# Side-chain replacements in a nanobody against an HTH domain protein

The starting design is a nanobody modelled along an extended strand of its target, an HTH domain-containing protein from a Planctomycetaceae bacterium, with CDR3 also reaching the target's helices.

Target sequence: MRYEQSLAIAKRHSRLVALIRSGKYSSPSLAEALEVSEQTIYRDIEFLKAQGLRIGSVRRAKGWAYQLLNESSRVLSQKRSSPQ

Starting nanobody: DVQLVESGGGLVNPGGSLRLSCAASGRPISTLSMGWFRQAPGKEREFVVAISYDGDTYDAVSLEGRFTISRDNAKNTVYLQINSLRPEDTAVYYCASLVILPLPDGGLRLYVNYWGQGTLVTVSS

Predicted structure:
Amino acid sequence: MRYEQSLAIAKRHSRLVALIRSGKYSSPSLAEALEVSEQTIYRDIEFLKAQGLRIGSVRRAKGWAYQLLNESSRVLSQKRSSPQ
Amino acid sequence: DVQLVESGGGLVNPGGSLRLSCAASGRPISTLSMGWFRQAPGKEREFVVAISYDGDTYDAVSLEGRFTISRDNAKNTVYLQINSLRPEDTAVYYCASLVILPLPDGGLRLYVNYWGQGTLVTVSS
Repeated sequence: MRYEQSLAIAKRHSRLVALIRSGKYSSPSLAEALEVSEQTIYRDIEFLKAQGLRIGSVRRAKGWAYQLLNESSRVLSQKRSSPQ
Repeated sequence: DVQLVESGGGLVNPGGSLRLSCAASGRPISTLSMGWFRQAPGKEREFVVAISYDGDTYDAVSLEGRFTISRDNAKNTVYLQINSLRPEDTAVYYCASLVILPLPDGGLRLYVNYWGQGTLVTVSS
């Protein structure tokens, strides 16, 4: 149960960050796209910022949207669970 | 702000082992995901191994499990154990704090927040 909940949260965070990277989303539209509450979006963003994501805002015609300020890289890896 | 200082690099013989240390300050490493990267001369910096804040570890498939990350939360220090050293492991090794986002295809997307200054490992030929 804990593992499955943690995996579901990790998948939501990955999807959330992909949407933020597009530069087109605010809290309501992220909540709609991910089918969660805006409070969940706010909590996720605060957690991701605490982890080191640099999430800012960009001005758009219809208001503000999130933008991602970090550079990213994509790597091939294998997971190894560790008690540490 | 997080500061990262690597140590433990040096000249080693092929087949040997080496443990690198990364002392962190500014935040407890128990709240961070941490990783090791390396850059060989003339090559791009490449991912080696990482540990997520919740303890899961990830290693680069190409490195065949010769690299192990661990941490000591009480000392606020992350370690890289390198075994069966080869001349191609010669590189500057960098500690980093990062965000680890698993991808559906089994890979990772990594966002590095802070880098250390690096420590040189030279494996004699």

Numbering is sequential along each chain, rather than by an antibody scheme. All structures and binding changes here are computed, not measured.

The binder's Thr57, Asp59, Leu108 and Leu110 pair backbone to backbone with the target between Ser73 and Arg80, while its Asp56, Asp59 and Asp105 form salt bridges with target Lys79, Arg80 and Arg74, respectively. In CDR3, Val99, Leu101 and Tyr111 pack against a patch around target Val17 and Leu53.

Each trial modifies the baseline, the best design so far, and is compared with it.

## Trial 1: G106T, Y111Q and V112K

With G106T, Y111Q and V112K, the nanobody is predicted to bind far worse. Binder Gly106 and Val112 only graze the target, but Tyr111 packs against target Val17, Leu53 and Leu68 and hydrogen-bonds to Arg21. Glutamine may cover this nonpolar patch poorly, although the variant has no reliable pose to inspect.

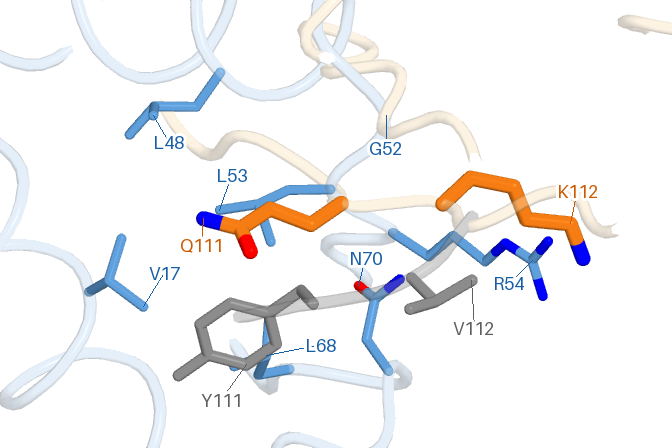
Y111Q and V112K, laid onto the earlier design's pose, with old side chains gray, new ones orange and target residues, including Val17, Leu53 and Asn70, blue. Each close-up shows one of several predicted models, with close polar atoms joined by dashes; the description keeps to bonds found in a majority of the models.

## Trial 2: P102V, G107P and L108F

P102V, G107P and L108F are expected to hurt greatly. In the baseline, binder Pro102 makes a backbone hydrogen bond to target Ser14, and Leu108 pairs with target Val75. Removing one proline and adding another could reshape CDR3, but the variant's placement is uncertain.

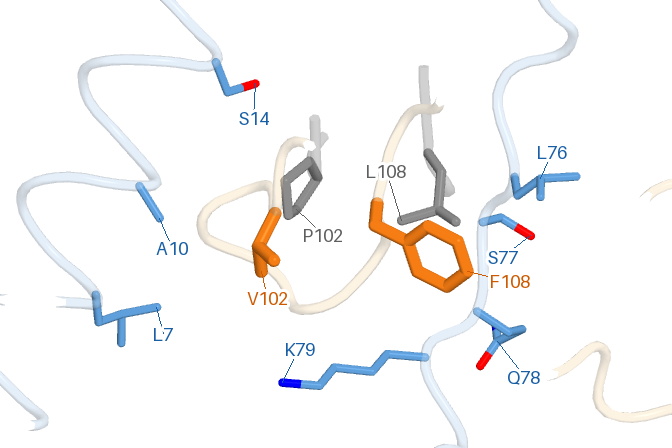
L108F and P102V, with target Ala10, Ser14 and Ser77.

## Trial 3: S52L

The single replacement S52L is predicted to be harmful. Ser52, in the binder's CDR2, has no persistent target contact, and the variant cannot be positioned confidently. The contacts do not explain this result.

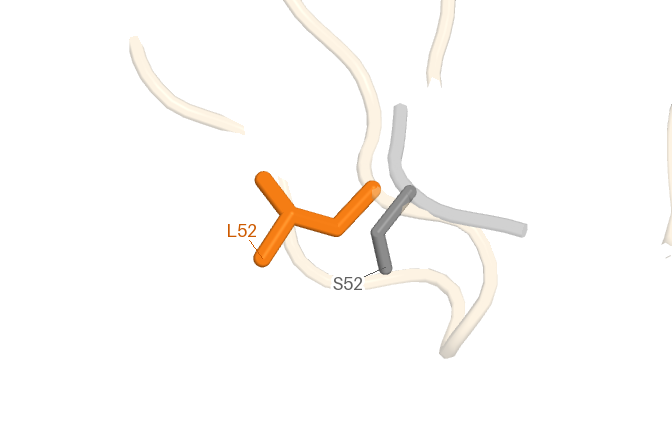
S52L, with no target residue close enough to be drawn.

## Trial 4: D59P, Y111S and N113Q

The modelled interface deteriorates sharply with D59P, Y111S and N113Q. No dependable pose emerges, and several losses are plausible. Proline lacks both the amide hydrogen useful in strand pairing and Asp59's charge, serine cannot fill Tyr111's space, and glutamine may disturb Asn113's hydrogen bond to target Arg54.

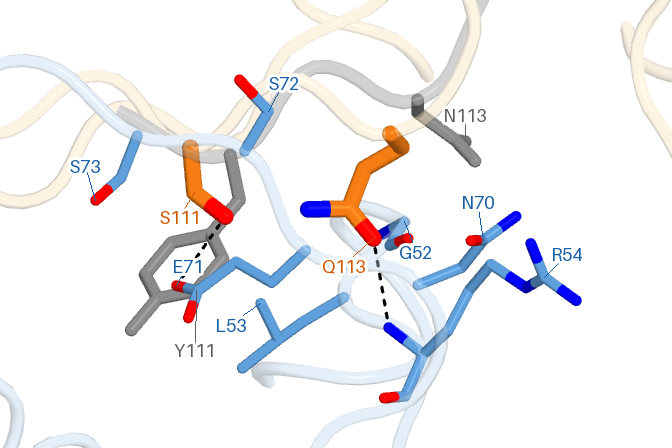
Y111S and N113Q, with target Leu53, Arg54 and Asn70.

## Trial 5: S52T and R109E

Together, S52T and R109E are predicted to be neutral. Binder Arg109 sits near the like charges of target Arg21 and Arg74. Glutamate forms a salt bridge with Arg21 and keeps the hydrogen bond to target Ser72, while Thr52 makes no lasting contact. The better charge match brings no clear net gain, so the baseline stays.

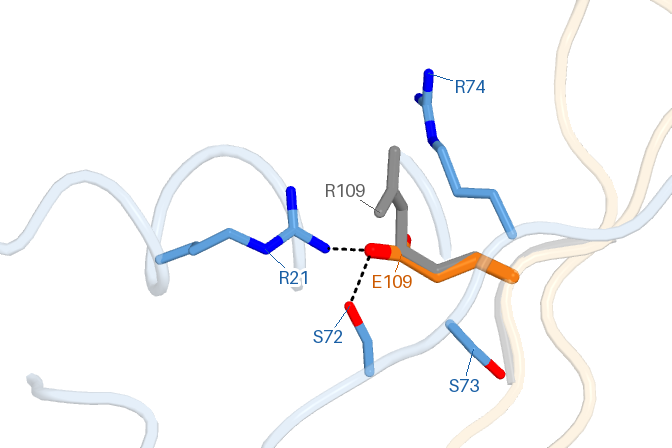
R109E, with target Arg21, Ser72 and Arg74.

## Trial 6: Y53V, L101H and G106N

Y53V, L101H and G106N give a design predicted to bind worse. Binder Tyr53 ordinarily rests on target Phe47 and Gln51, and Leu101 on target His13, Ser14 and Val17. The smaller valine and more polar histidine may suit these helical surfaces less well, though the new pose is unresolved.

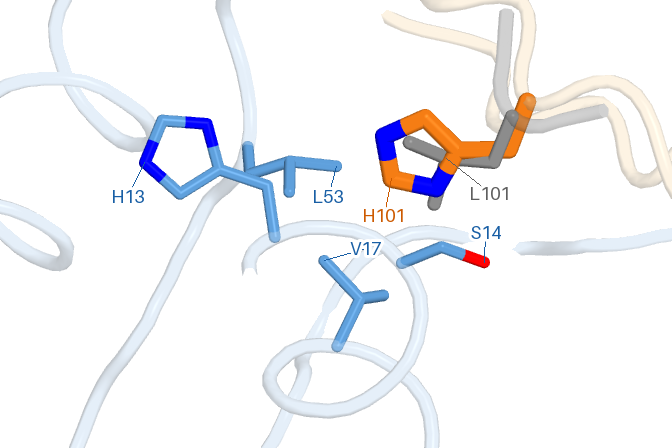
L101H, with target His13, Ser14 and Val17.

## Trial 7: R27Y and D59S

R27Y with D59S is predicted to be deleterious. Binder Arg27, in CDR1, hydrogen-bonds to the backbone of target Ala50, and Asp59 pairs with the charge of target Arg80. Serine cannot supply that salt bridge, but without a trustworthy pose neither replacement can be singled out.

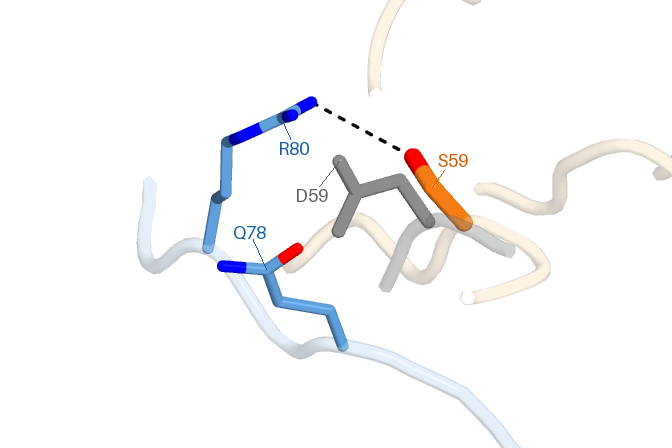
D59S, with target Gln78 and Arg80.

## Trial 8: Y111M and Y114W

Y111M and Y114W are expected to hurt. Binder Tyr114 only brushes target Arg54, whereas Tyr111 packs extensively. Methionine is hydrophobic but lacks tyrosine's flat ring and hydroxyl, which may matter here. The variant has no well-defined placement.

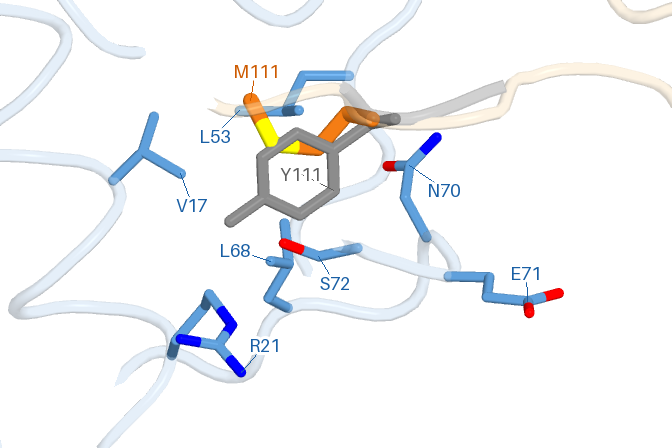
Y111M, with target Val17, Arg21, Leu53 and Leu68.

## Trial 9: Y53A, D59S and Y111S

The combination of Y53A, D59S and Y111S is predicted to be very harmful. It removes the binder's rings from target Phe47 and the Leu53 patch, along with the charge facing target Arg80. No convincing pose remains, as might follow from trimming widely separated contacts at once.

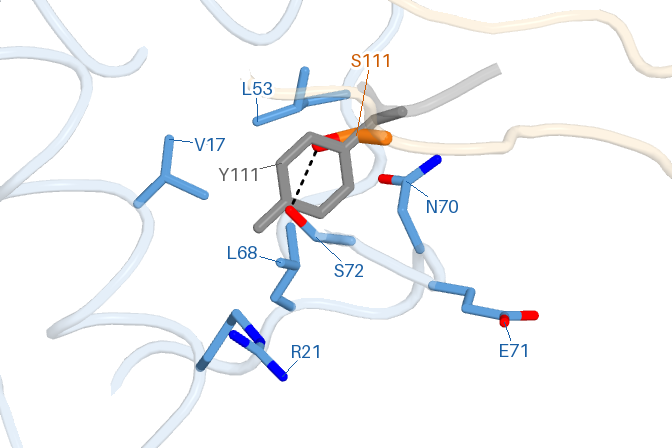
Y111S, with target Val17, Leu53 and Leu68.

## Trial 10: G106V and Y111W

With G106V and Y111W, the modelled interface deteriorates severely, leaving the pose uncertain. Tryptophan is aromatic but may fit Tyr111's site poorly. Alternatively, valine may restrict the CDR3 backbone where Gly106 skims target Ser77.

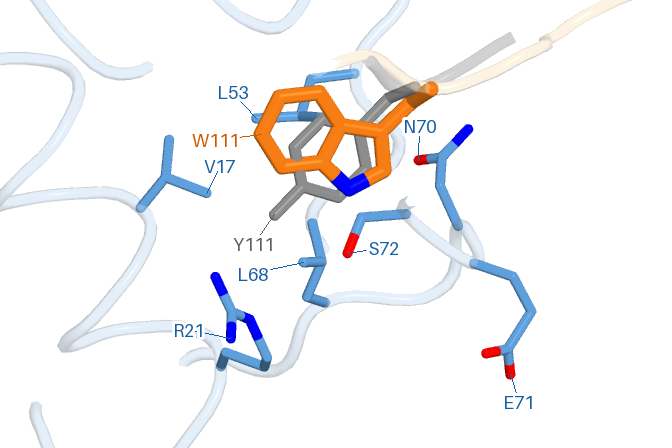
Y111W, with target Val17, Arg21, Leu53 and Leu68.

## Trial 11: R27Y and D56T

R27Y and D56T are predicted to be harmless, with no gain to carry forward. Binder Tyr27 loses the hydrogen bond to target Ala50, and Thr56 packs on target Lys79 without a salt bridge. Both polar interactions therefore seem dispensable, which suggests D59S as the likelier liability in trial 7.

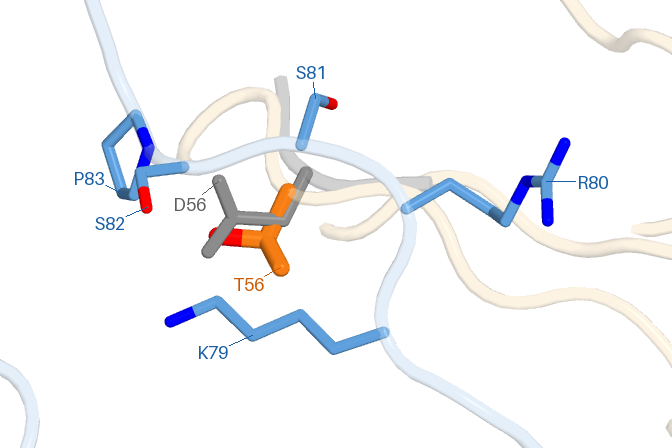
D56T, with target Lys79, Arg80 and Ser81.

## Trial 12: G107L and R109E

G107L and R109E are predicted to be beneficial, and both enter the baseline. Gly107 hardly reaches target Val75, whereas leucine packs on target Leu76. Glu109 now forms salt bridges with both target Arg21 and Arg74. The binder's Val61 and Gly106 also gain backbone pairing with target Leu76 and Ser77, respectively. Since R109E was neutral alongside S52T, the gain may depend on leucine or on the combination.

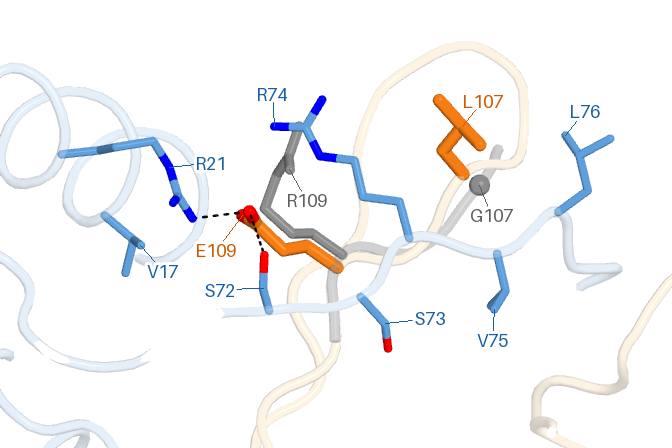
R109E and G107L, with target Arg21, Arg74 and Leu76.

## Trial 13: Y53F, D59S and L107F

After Y53F, D59S and L107F, the nanobody is predicted to bind worse. Phe107 spreads across target Arg74, Val75 and Leu76, but Phe53 no longer packs on target Phe47. Ser59 keeps the backbone pairing with target Gln78 while losing the packing and salt bridge with Arg80. These losses may outweigh the added CDR3 contact.

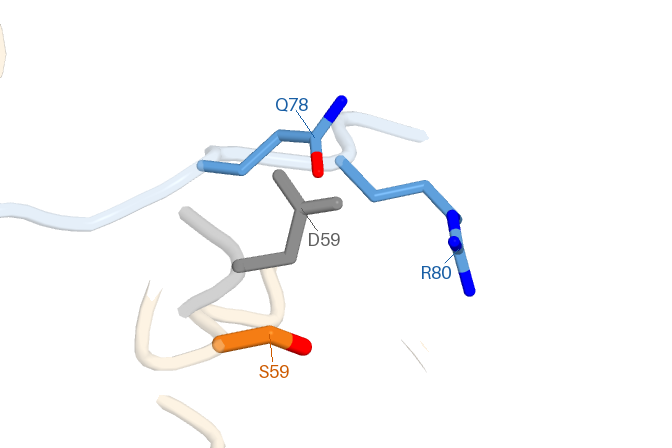
D59S, with target Gln78 and Arg80.

## Trial 14: V112Y

V112Y alone is expected to help greatly and joins the baseline. Valine here has no stable target contact. Tyrosine packs along target Glu71, Ser72 and Ser73, hydrogen-bonds to Ser73, and uses its backbone to bond with Asn70 and Glu71. It probably secures this end of the strand pairing, more than offsetting binder Leu101's lost packing on target His13 and Ser14.

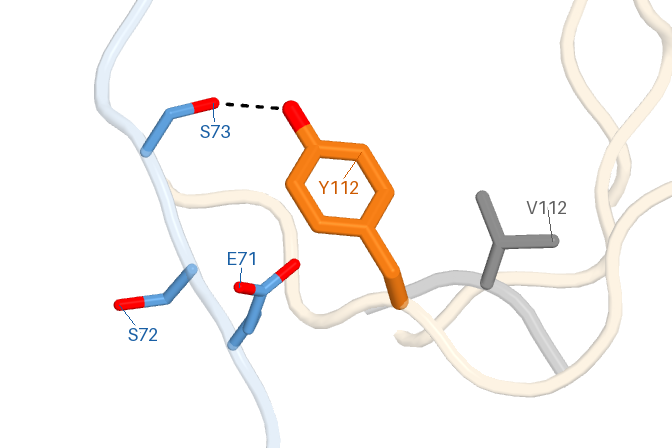
V112Y, with target Glu71, Ser72 and Ser73.

## Trial 15: V99G and P102Y

V99G and P102Y are predicted to be deleterious. Glycine gives up most of Val99's packing on target Gln51, Gly52 and Leu53. Tyr102 contacts target Lys79 instead of Ser14, suggesting a rearranged loop. Although new hydrogen bonds form with target Gln51, CDR1 loses its bonds to target Ala50 and Gln51.

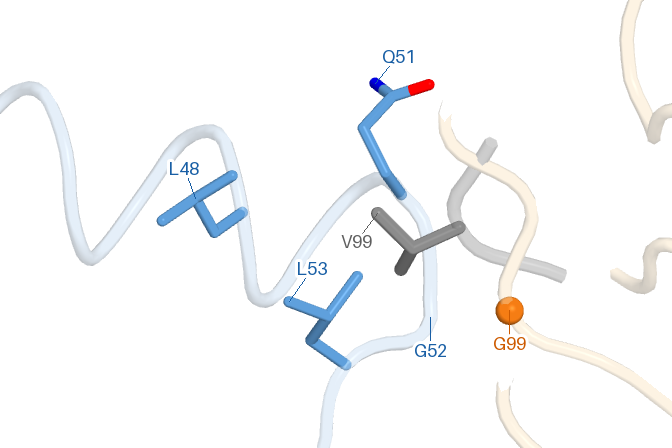
V99G, with target Gln51, Gly52 and Leu53.

## Trial 16: R27K, S52L and L101I

The modelled interface improves with R27K, S52L and L101I, and all three are carried forward. Lys27 preserves the hydrogen bond to target Ala50, and Leu52 has no sustained target contact. Ile101 packs on target Ala10, His13 and Ser14 instead of Val17, while binder Leu103 reaches target Ala10 and Lys11. Broader coverage of this helix may explain the gain. S52L was predicted to hurt alone in trial 3, so its effect is either context-dependent or outweighed.

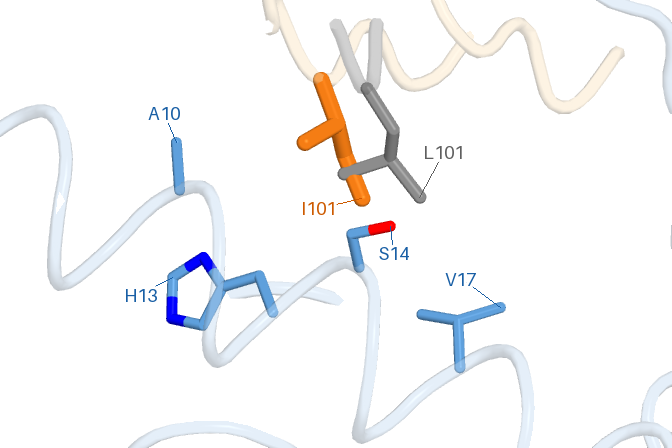
L101I, with target Ala10, His13, Ser14 and Val17.

## Trial 17: Y53F, L107I and Y111P

Y53F, L107I and Y111P are expected to hurt severely. Binder Tyr53 loses its hydroxyl, and Leu107, now against target Arg74, changes its branching. The most drastic change is proline, which removes Tyr111's ring and constrains the backbone beside the strand pairing. With no credible pose, its role remains an inference.

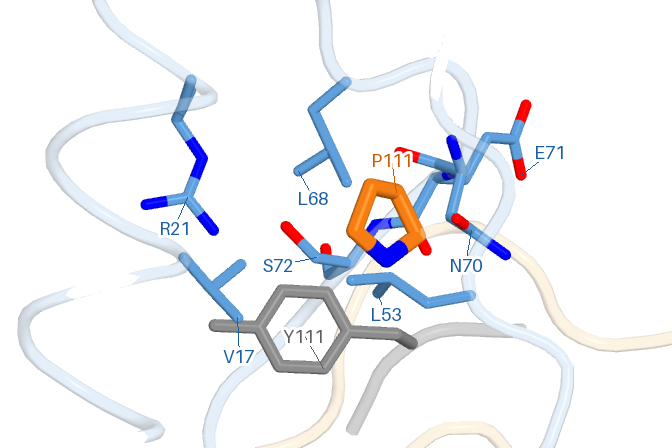
Y111P, laid onto the earlier design's pose, with target Val17, Leu53 and Leu68.

## Trial 18: L107P

L107P is predicted to be harmful. Proline still packs on target Arg74, but binder Ile101 and Leu103 withdraw from target Ala10, and Ile101 trades His13 for Val17. The rigid residue may shift CDR3 along the helix, at a cost that Glu109's restored salt bridge with target Arg21 does not repay.

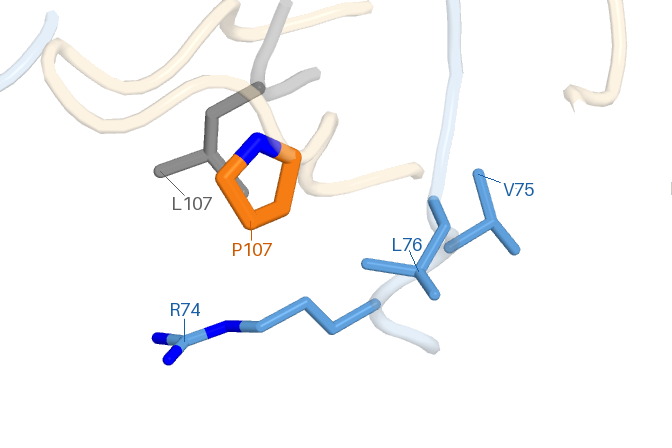
L107P, with target Arg74, Val75 and Leu76.

## What the predictions favor

The best design comes from trial 16 and carries R27K, S52L, L101I, G107L, R109E and V112Y. It has a confidently modelled interface and is predicted to bind far better than the start.

Final nanobody: DVQLVESGGGLVNPGGSLRLSCAASGKPISTLSMGWFRQAPGKEREFVVAILYDGDTYDAVSLEGRFTISRDNAKNTVYLQINSLRPEDTAVYYCASLVIIPLPDGLLELYYNYWGQGTLVTVSS

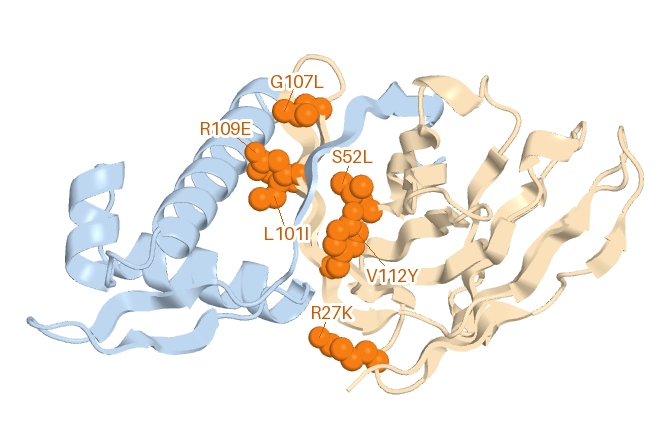
The final complex, with the target pale blue, the binder pale orange and side chains that differ from the start as orange spheres.

The predictions favor a binder that pairs its backbone along the target from Glu71 to Arg80. Tyrosine at binder position 112, lying over target Glu71 to Ser73, is the best-supported gain because it was tested alone. Tyr111 appears to suit the patch formed by target Val17, Leu53 and Leu68: every variant replacing it is predicted to bind worse, though each carries other changes.

Around this core, the models favor aliphatic side chains at binder positions 99, 101 and 107, and Tyr53 against target Phe47. Acidic residues at binder positions 59 and 109 complement target Arg80 and Arg74, although neither was tested alone, and the charge at 56 seems optional.

The predictions argue against proline at 107 and, less directly, against proline within the paired segments or trimming binder Tyr53, Asp59, Val99 and Tyr111.